User: An arginine on a loop of my target, a Lar family restriction alleviation protein from Clostridium, meets two loops of a nanobody binder.

Target: MIWIECIKSIASTGKAGKCPYCGNINTDYAHVKVDNENGYLDVWCNECKKMGHISRVRINKEIKNVINLDEVHKVIPKYEITY

Starting nanobody: QVQLVESGGGLVQAGDSLRLSCAASGRIFSNLIVAWFRQAPGKEREFVAAISWGGGSTYYADSVRGRFTISKDNAKNTVNLRMNSLKSEDTAIYYCAAGYDIGINESDLEAFIDYWGQGTQVTVSS

Co-folded model of the target and the binder:
């Protein structure tokens, strides 16, 4: 998975890290809550218009920047999903 | 920086119990996840168990569920793995590991680990 280092920055800094394709820091992320305990994580680069997706992520009280499914269209761009 | 030091490994008989300890020091954050991984000779390292530092939630590989118990002691900054009903297939080097808890599932967790201990050998003879 090419997005690992970008995602790790979320936990250590509160912000997504460098894009794995272009190195630009114009990146963002969101945890999306699907049910009370579970969801997914999207991370994306606004320069390359590529994104990473991690399914079956646990959503607990320590997870920041959590949105509901009905907010996805406002927050998460429809970029190319890469793995 | 987080430092992890394992202890408690050794040679035991099948059916025995053993308790591993992991002493954590340095900058311990409440959003840390601490895990045990193990690696047998000639095999890939595999997930064993994990505990969320803040919430205390525990997670186990299917191969150890019901036999192993992970716990933490926040006052001592230690994580313990009690291993009951040991089998020869539990023979491995056991590593304490830590990363930031962002909800990553056990199957993906190893790739998100930032800190590793030196490992402690557990040998289970039949």
């Amino acid at each position: 998975m090419i997005w690992i280092e970008c995602i790790k920055s979320i936990a250590s800094t509160g912000k997504a890290g460098k894009c794995p394709y272009c190195g630009n820091i114009n990146t963002d992320y969101a945890h999306v809550k699907v049910d009370n305990e579970n969801g997914y994580l999207d991370v994306w680069c606004n320069e390359c218009k590529k994104m990473g997706h991690i399914s079956r992520v646990r959503i607990n009280k320590e997870i920041k920047n959590v949105i509901n499914l009905d907010e996805v269209h406002k927050v998460i761009p429809k970029y190319e999903i890469t793995y | 920086q987080v430092q992890l030091v394992e202890s408690g490994g050794g040679l035991v008989q099948a059916g025995d119990s053993l308790r591993l300890s992991c002493a954590a020091s340095g900058r311990i954050f409440s959003n840390l996840i601490v895990a045990w991984f193990r690696q047998a000779p000639g095999k890939e390292r595999e997930f064993v168990a994990a505990i969320s530092w803040g919430g205390g939630s525990t997670y186990y590989a299917d191969s150890v569920r019901g036999r192993f118990t992970i716990s933490k002691d926040n006052a001592k900054n230690t994580v313990n793995l009690r291993m009951n009903s040991l089998k020869s297939e539990d023979t491995a080097i056991y590593y304490c590991a830590a990363g930031y808890d962002i909800g990553i599932n056990e199957s993906d967790l190893e790739a998100f680990i930032d800190y590793w201990g030196q490992g402690t050998q557990v040998t289970v003879s039949s």

How should I read the mutations?

Reply: All are in the binder, and numbering is sequential along each chain, not an antibody scheme. That arginine is target Arg58. Every structure and outcome here is computed, and no binding has been measured.

User: Ile102, in CDR3, rests on target Ile7 and Ala11, and its backbone hydrogen-bonds to target His31. Is Ile102→Leu better, worse or the same?

Reply: Predicted to be better, so it carries forward. Leucine loses the hydrogen bond but adds target Ile10 to its contacts. Branching farther from the backbone probably suits this hydrophobic helix face.

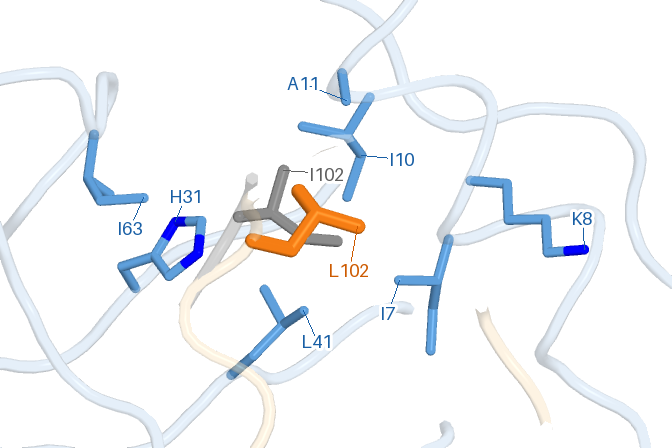
Ile102→Leu near target Ile7, Ile10 and Ala11, with the old side chain gray, the new one orange and target residues blue. Dashes in these pictures mark polar contacts in a single prediction; the description keeps to bonds found in a majority of the models.

User: With leucine on those three helix residues, what's Leu102→Val likely to do to binding?

Reply: Likely diminish it greatly, so leucine stays. Valine regains the bond to target His31 but loses target Ile7, and is probably too short to cover the patch.

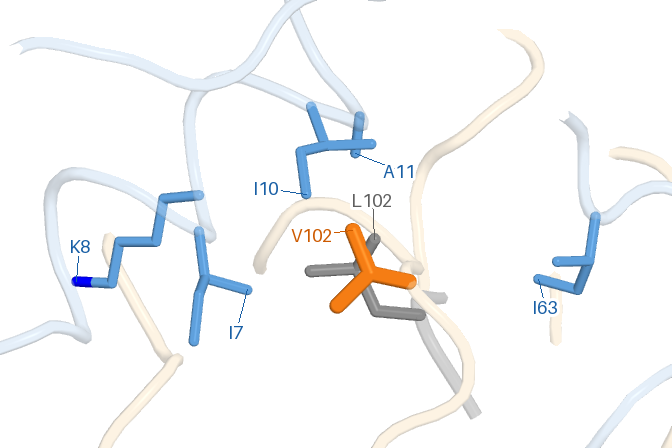
Leu102→Val near target Ile7, Ile10 and Ala11.

User: The backbone of Ile104, in CDR3, hydrogen-bonds to target Arg58. Tell me if Ile104→Tyr compromises binding.

Reply: Yes, severely in the prediction. Tyrosine only grazes Arg58, and the bond is gone. Its bulky ring may unseat the loop.

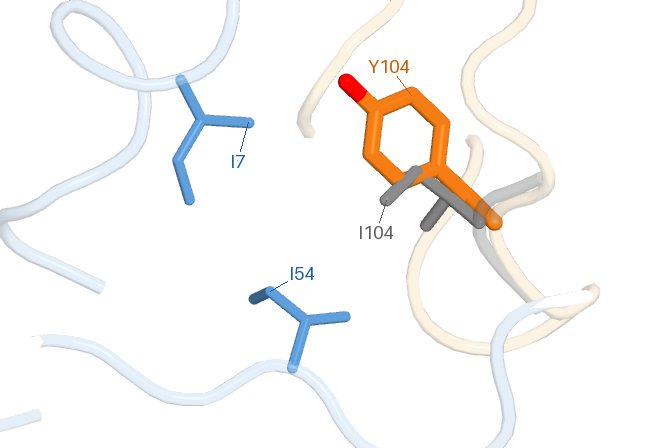
Ile104→Tyr near target Ile7 and Ile54.

User: Phe112, in CDR3, lies against target Ile4, Ile7 and Lys8. If I order Phe112→Gly, should I expect better or worse binding?

Reply: Worse; predicted binding drops. Glycine hardly reaches the helix, and binder Leu102 slips off target Ile10 and Ala11. The ring probably covers hydrophobic surface and steadies the loop.

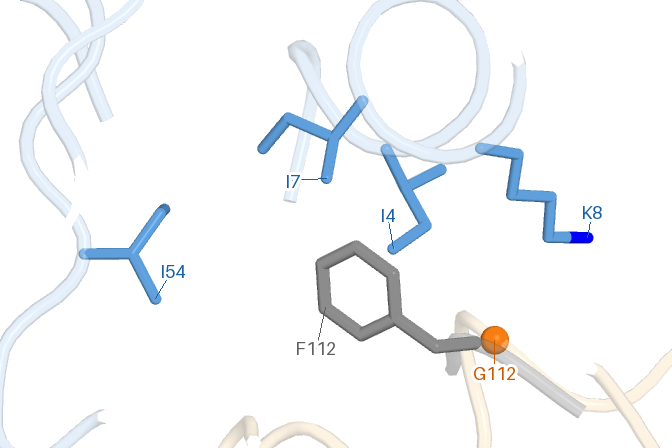
Phe112→Gly near target Ile4, Ile7, Lys8 and Ile54.

User: In CDR3, Asn105 hydrogen-bonds to the backbone of target Ser55 and Arg56, and Glu106 forms a salt bridge with target Arg58. How does Asn105→Trp + Glu106→Gly compare with the best design so far?

Reply: It is predicted to be better, and both mutations carry forward. Tryptophan lies against Arg56, glycine makes no lasting contact, and binder Ile104 settles on target Ile54. The loop may sit better despite losing the salt bridge, but neither mutation can be credited alone.

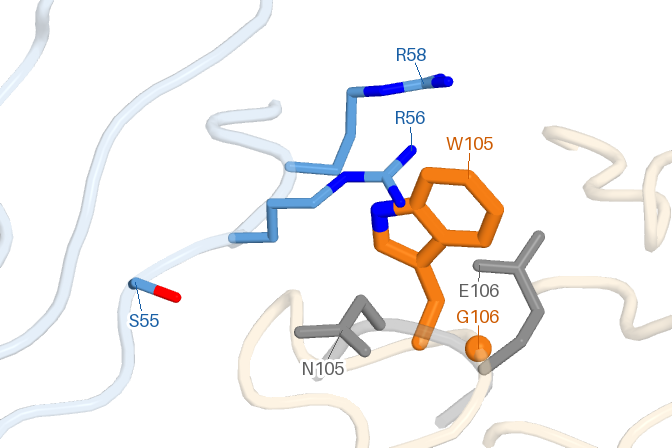
Asn105→Trp + Glu106→Gly near target Ser55, Arg56 and Arg58.

User: Tyr59, in CDR2, leans on target Arg58, and Gly103, in CDR3, pairs with that residue's backbone. What's Tyr59→Asn + Gly103→Leu likely to do?

Reply: Likely weaken binding sharply. Asparagine loses hold of the target. Leucine keeps the pairing and touches target Arg58, Asn60 and Ile63, but binder Leu102 and Trp105 lose contacts. The missing ring, crowding by leucine, or both could be responsible.

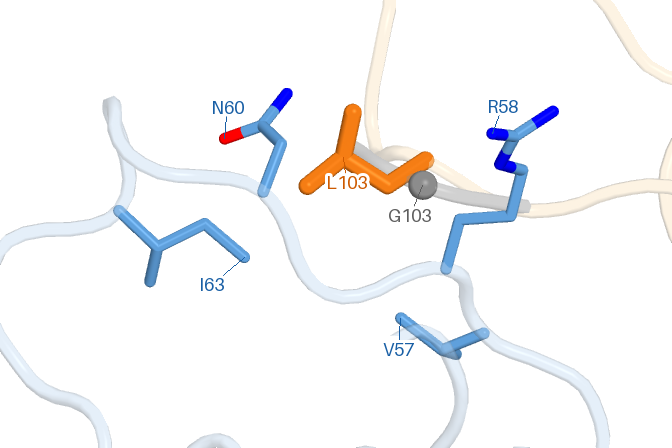
Gly103→Leu near target Arg58, Asn60 and Ile63.

User: Trp105 rests on target Arg56. Does Trp105→Asp compromise binding?

Reply: Yes, badly, according to the model. Aspartate trades that contact for a salt bridge with target Arg58. The contacts don't clearly explain the drop, though the cost of stripping water from a charge may contribute.

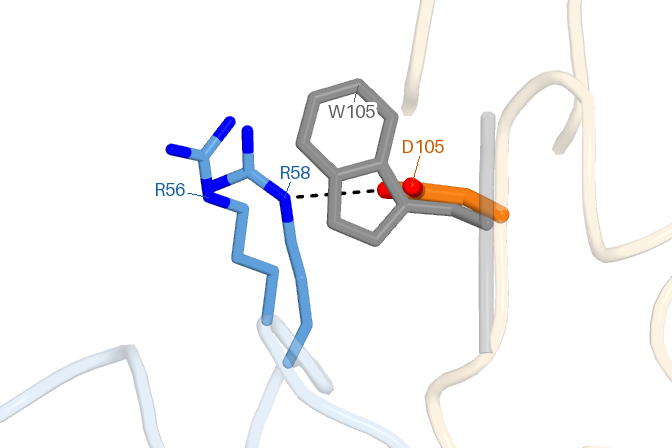
Trp105→Asp near target Arg56 and Arg58.

User: Asp101, in CDR3, only brushes target Asn60 and Ile63. Would Asp101→Asn be a better or worse one to order?

Reply: Better; predicted binding improves, and it carries forward. Asparagine hydrogen-bonds to target Glu62, while CDR2 gains bonds from Ser52 and Gly55 to Glu62 and from Ser57 to Asn60. Aspartate sat near Glu62 in the starting design, so removing its charge probably relieves repulsion.

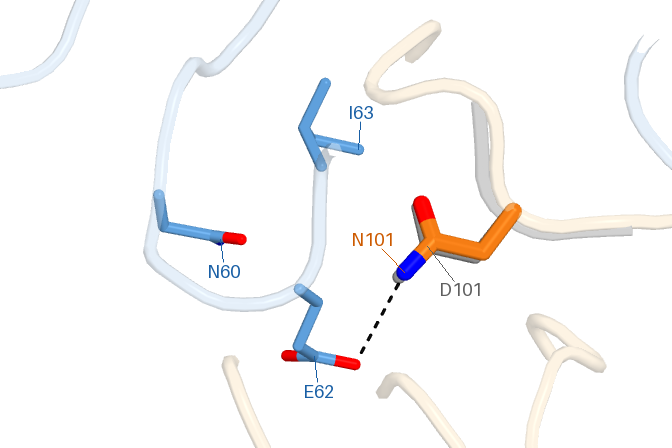
Asp101→Asn near target Asn60, Glu62 and Ile63.

User: Ile33, in CDR1, has no consistent contact with the target. Is Ile33→Leu better, worse or the same?

Reply: About the same in the prediction, so isoleucine stays. Leucine is chemically similar and also stays clear of the target.

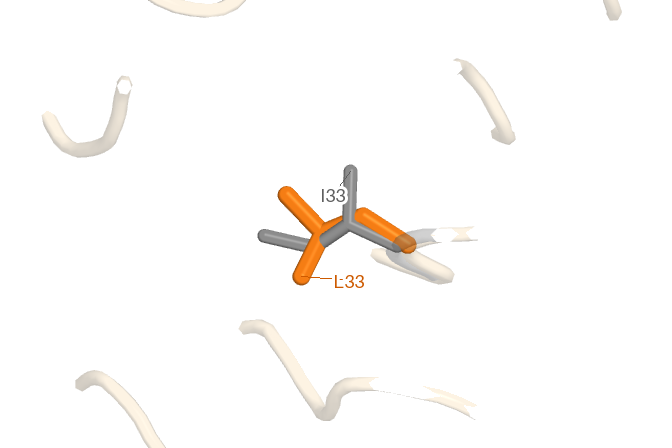
Ile33→Leu, with no target residue close enough to draw.

User: Ala111, in CDR3, touches target Ile4. What's Ala111→Ser likely to do?

Reply: Likely little, and alanine stays. Serine keeps the contact, probably because it is nearly as small.

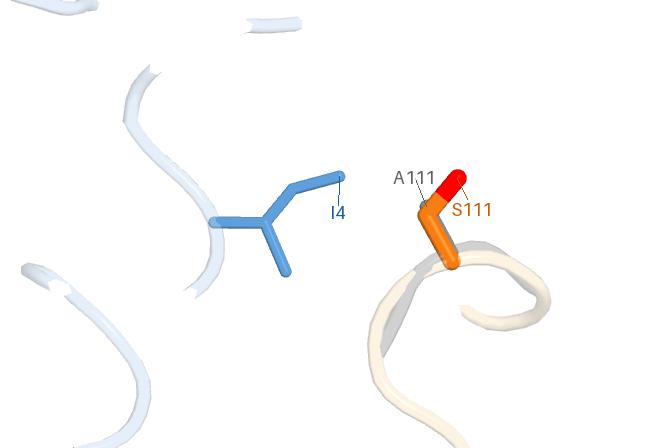
Ala111→Ser near target Ile4.

User: Binder Asn31, in CDR1, just grazes target Ala11. Tell me if Asn31→Trp compromises binding.

Reply: It doesn't; it is predicted to strengthen it, and this becomes the best design so far. Tryptophan lies across target Ala11 and Ser12, whose small side chains probably leave room for a broad ring.

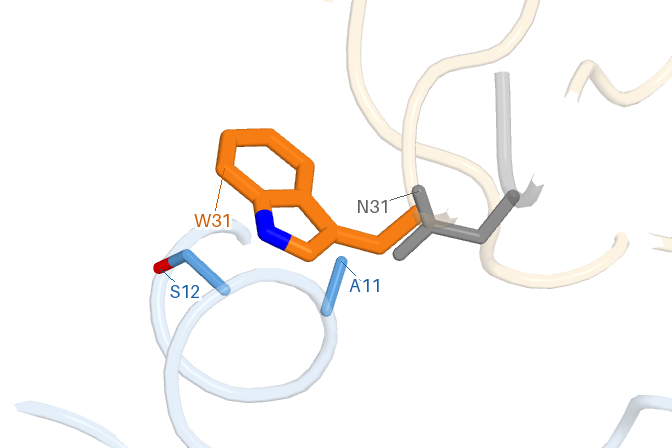
Asn31→Trp near target Ala11 and Ser12.

User: Binder Gly54, in CDR2, scarcely reaches target Glu62. Should I expect better or worse binding from Gly54→Asp?

Reply: Neither, it's predicted to be about the same, so glycine stays. Aspartate makes no stable contact, and its charge may simply face solvent.

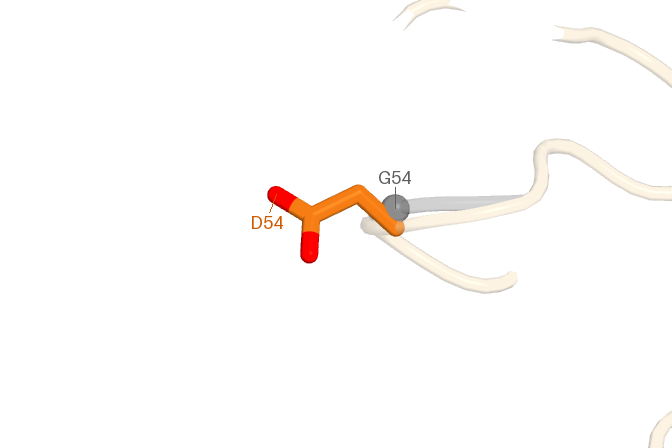
Gly54→Asp, with no target residue close enough to draw.

User: Binder Ser57, in CDR2, hydrogen-bonds to target Asn60 and Glu62. How does Ser57→Trp compare?

Reply: It is predicted to be worse. Tryptophan presses against both residues but loses the bonds. This polar spot seems to prefer a small hydroxyl to bulk.

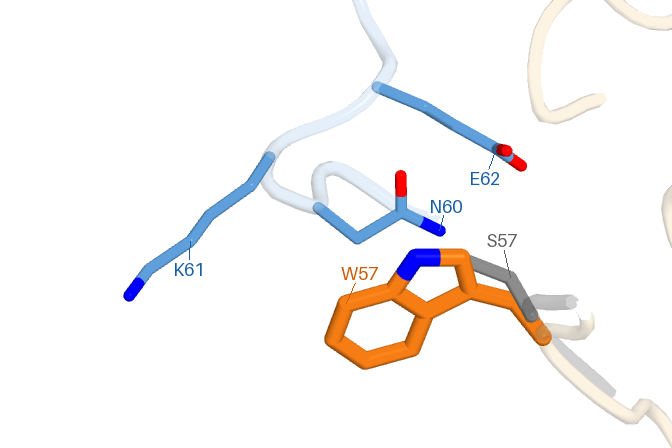
Ser57→Trp near target Asn60, Lys61 and Glu62.

User: Trp105 now hydrogen-bonds to the backbone of target Arg56 and rests on target Arg58. What's Trp105→Ser likely to do?

Reply: Likely nothing much, so tryptophan stays. Serine has no persistent contact, while binder Thr58 gains a backbone bond to Arg58. The ring thus looks dispensable, and aspartate's earlier loss probably reflects its charge more than its size.

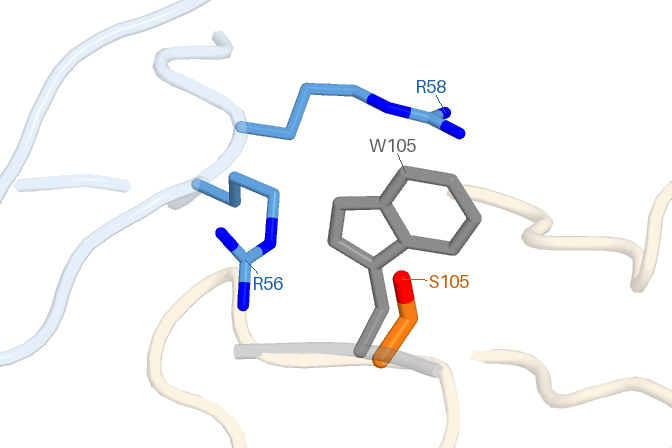
Trp105→Ser near target Arg56 and Arg58.

User: Tyr59 leans on target Arg58 and hydrogen-bonds to target Asn60. Tyr100, in CDR3, covers target Lys8 and Ala11. Does Tyr59→Trp + Tyr100→Gly compromise binding?

Reply: Yes, the mutant is predicted to bind more weakly. Tryptophan keeps Arg58 but loses the bond to Asn60, and glycine leaves that stretch of helix mostly uncovered. Either loss could account for it.

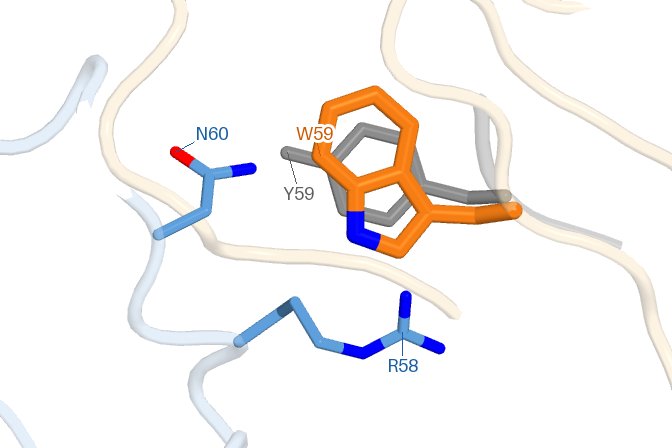
Tyr59→Trp near target Arg58 and Asn60.

User: Ile104 now sits against target Ile54. In this background, would Ile104→Tyr bind better or worse?

Reply: Much worse; predicted binding falls steeply again. Tyrosine touches target Ile54 and Val57, but binder Leu102 loses its bond to target His31 and binder Ala111 leaves target Ile4. Both attempts suggest that the ring is too large here.

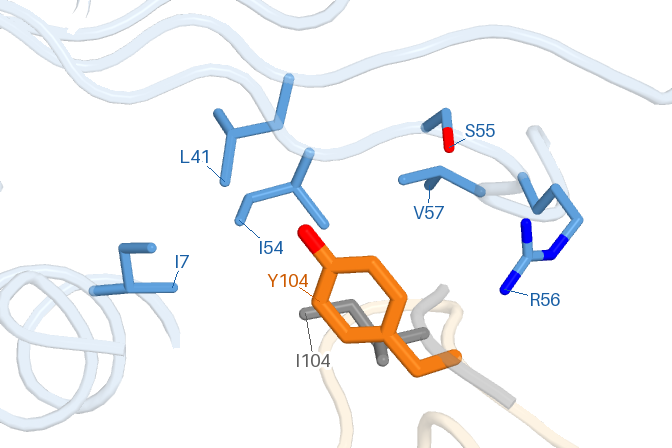
Ile104→Tyr near target Ile7, Ile54 and Val57.

User: Gly103 still pairs with the backbone of target Arg58. Is Gly103→Tyr better, worse or the same?

Reply: Far worse in the prediction. Tyrosine keeps the pairing and reaches target Asn60, Glu62 and Ile63, but binder Trp31 leaves the helix and binder Ser52 loses target Glu62. A bulky side chain here probably shifts the whole binder, which would also fit the earlier leucine mutant.

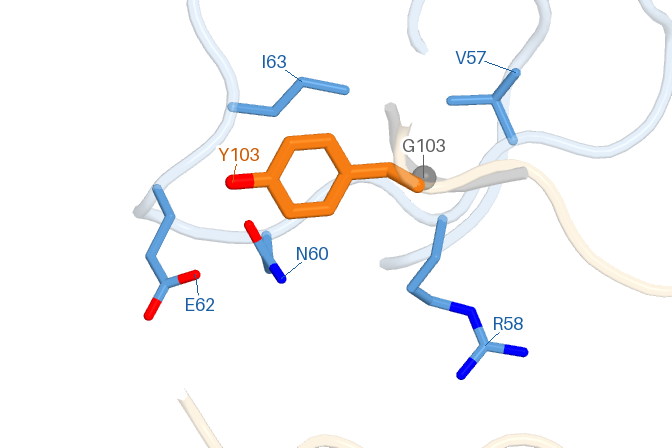
Gly103→Tyr near target Arg58, Asn60, Glu62 and Ile63.

User: Which design comes out best overall?

Reply: The one with Asn31→Trp + Asp101→Asn + Ile102→Leu + Asn105→Trp + Glu106→Gly. It is predicted to bind far better than the starting nanobody, with a confidently modelled interface.

Final sequence: QVQLVESGGGLVQAGDSLRLSCAASGRIFSWLIVAWFRQAPGKEREFVAAISWGGGSTYYADSVRGRFTISKDNAKNTVNLRMNSLKSEDTAIYYCAAGYNLGIWGSDLEAFIDYWGQGTQVTVSS

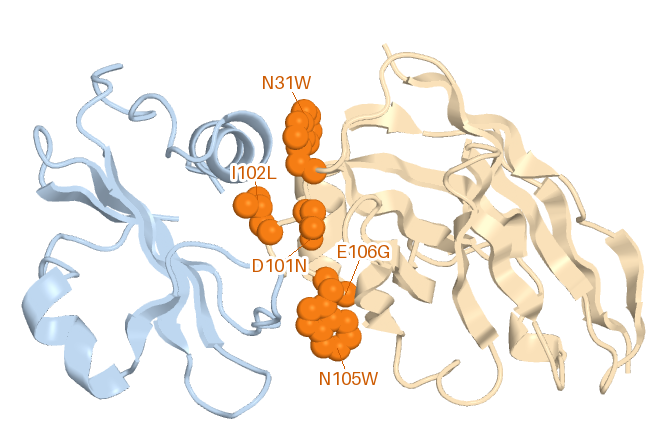
The whole final complex, with the target pale blue, the binder pale orange and side chains that differ from the start as orange spheres.

User: So what does this target want from a binder?

Reply: The predictions favor hydrophobic cover along the target helix from Ile4 to Ser12: binder Leu102 and Phe112 on its isoleucines, and Trp31 over Ala11 and Ser12. Binder Tyr100 also lies there and Asp114 forms a salt bridge with target Lys8, though neither is tested alone.

Around target Ile54 and Arg58, they favor a compact CDR3, with Ile104 on the former and Gly103 pairing with the latter's backbone. Target Asn60 and Glu62 suit neutral hydrogen-bonding partners, such as binder Ser52, Ser57 and Asn101. Binder positions 33, 54 and 111 tolerate the substitutions tried, and 105 accepts tryptophan or serine.

The predictions argue against shrinking binder residues 102 or 112, adding bulk at 57, 103 or 104, and placing aspartate at 101 or 105, even where a mutation brings new contacts or a salt bridge.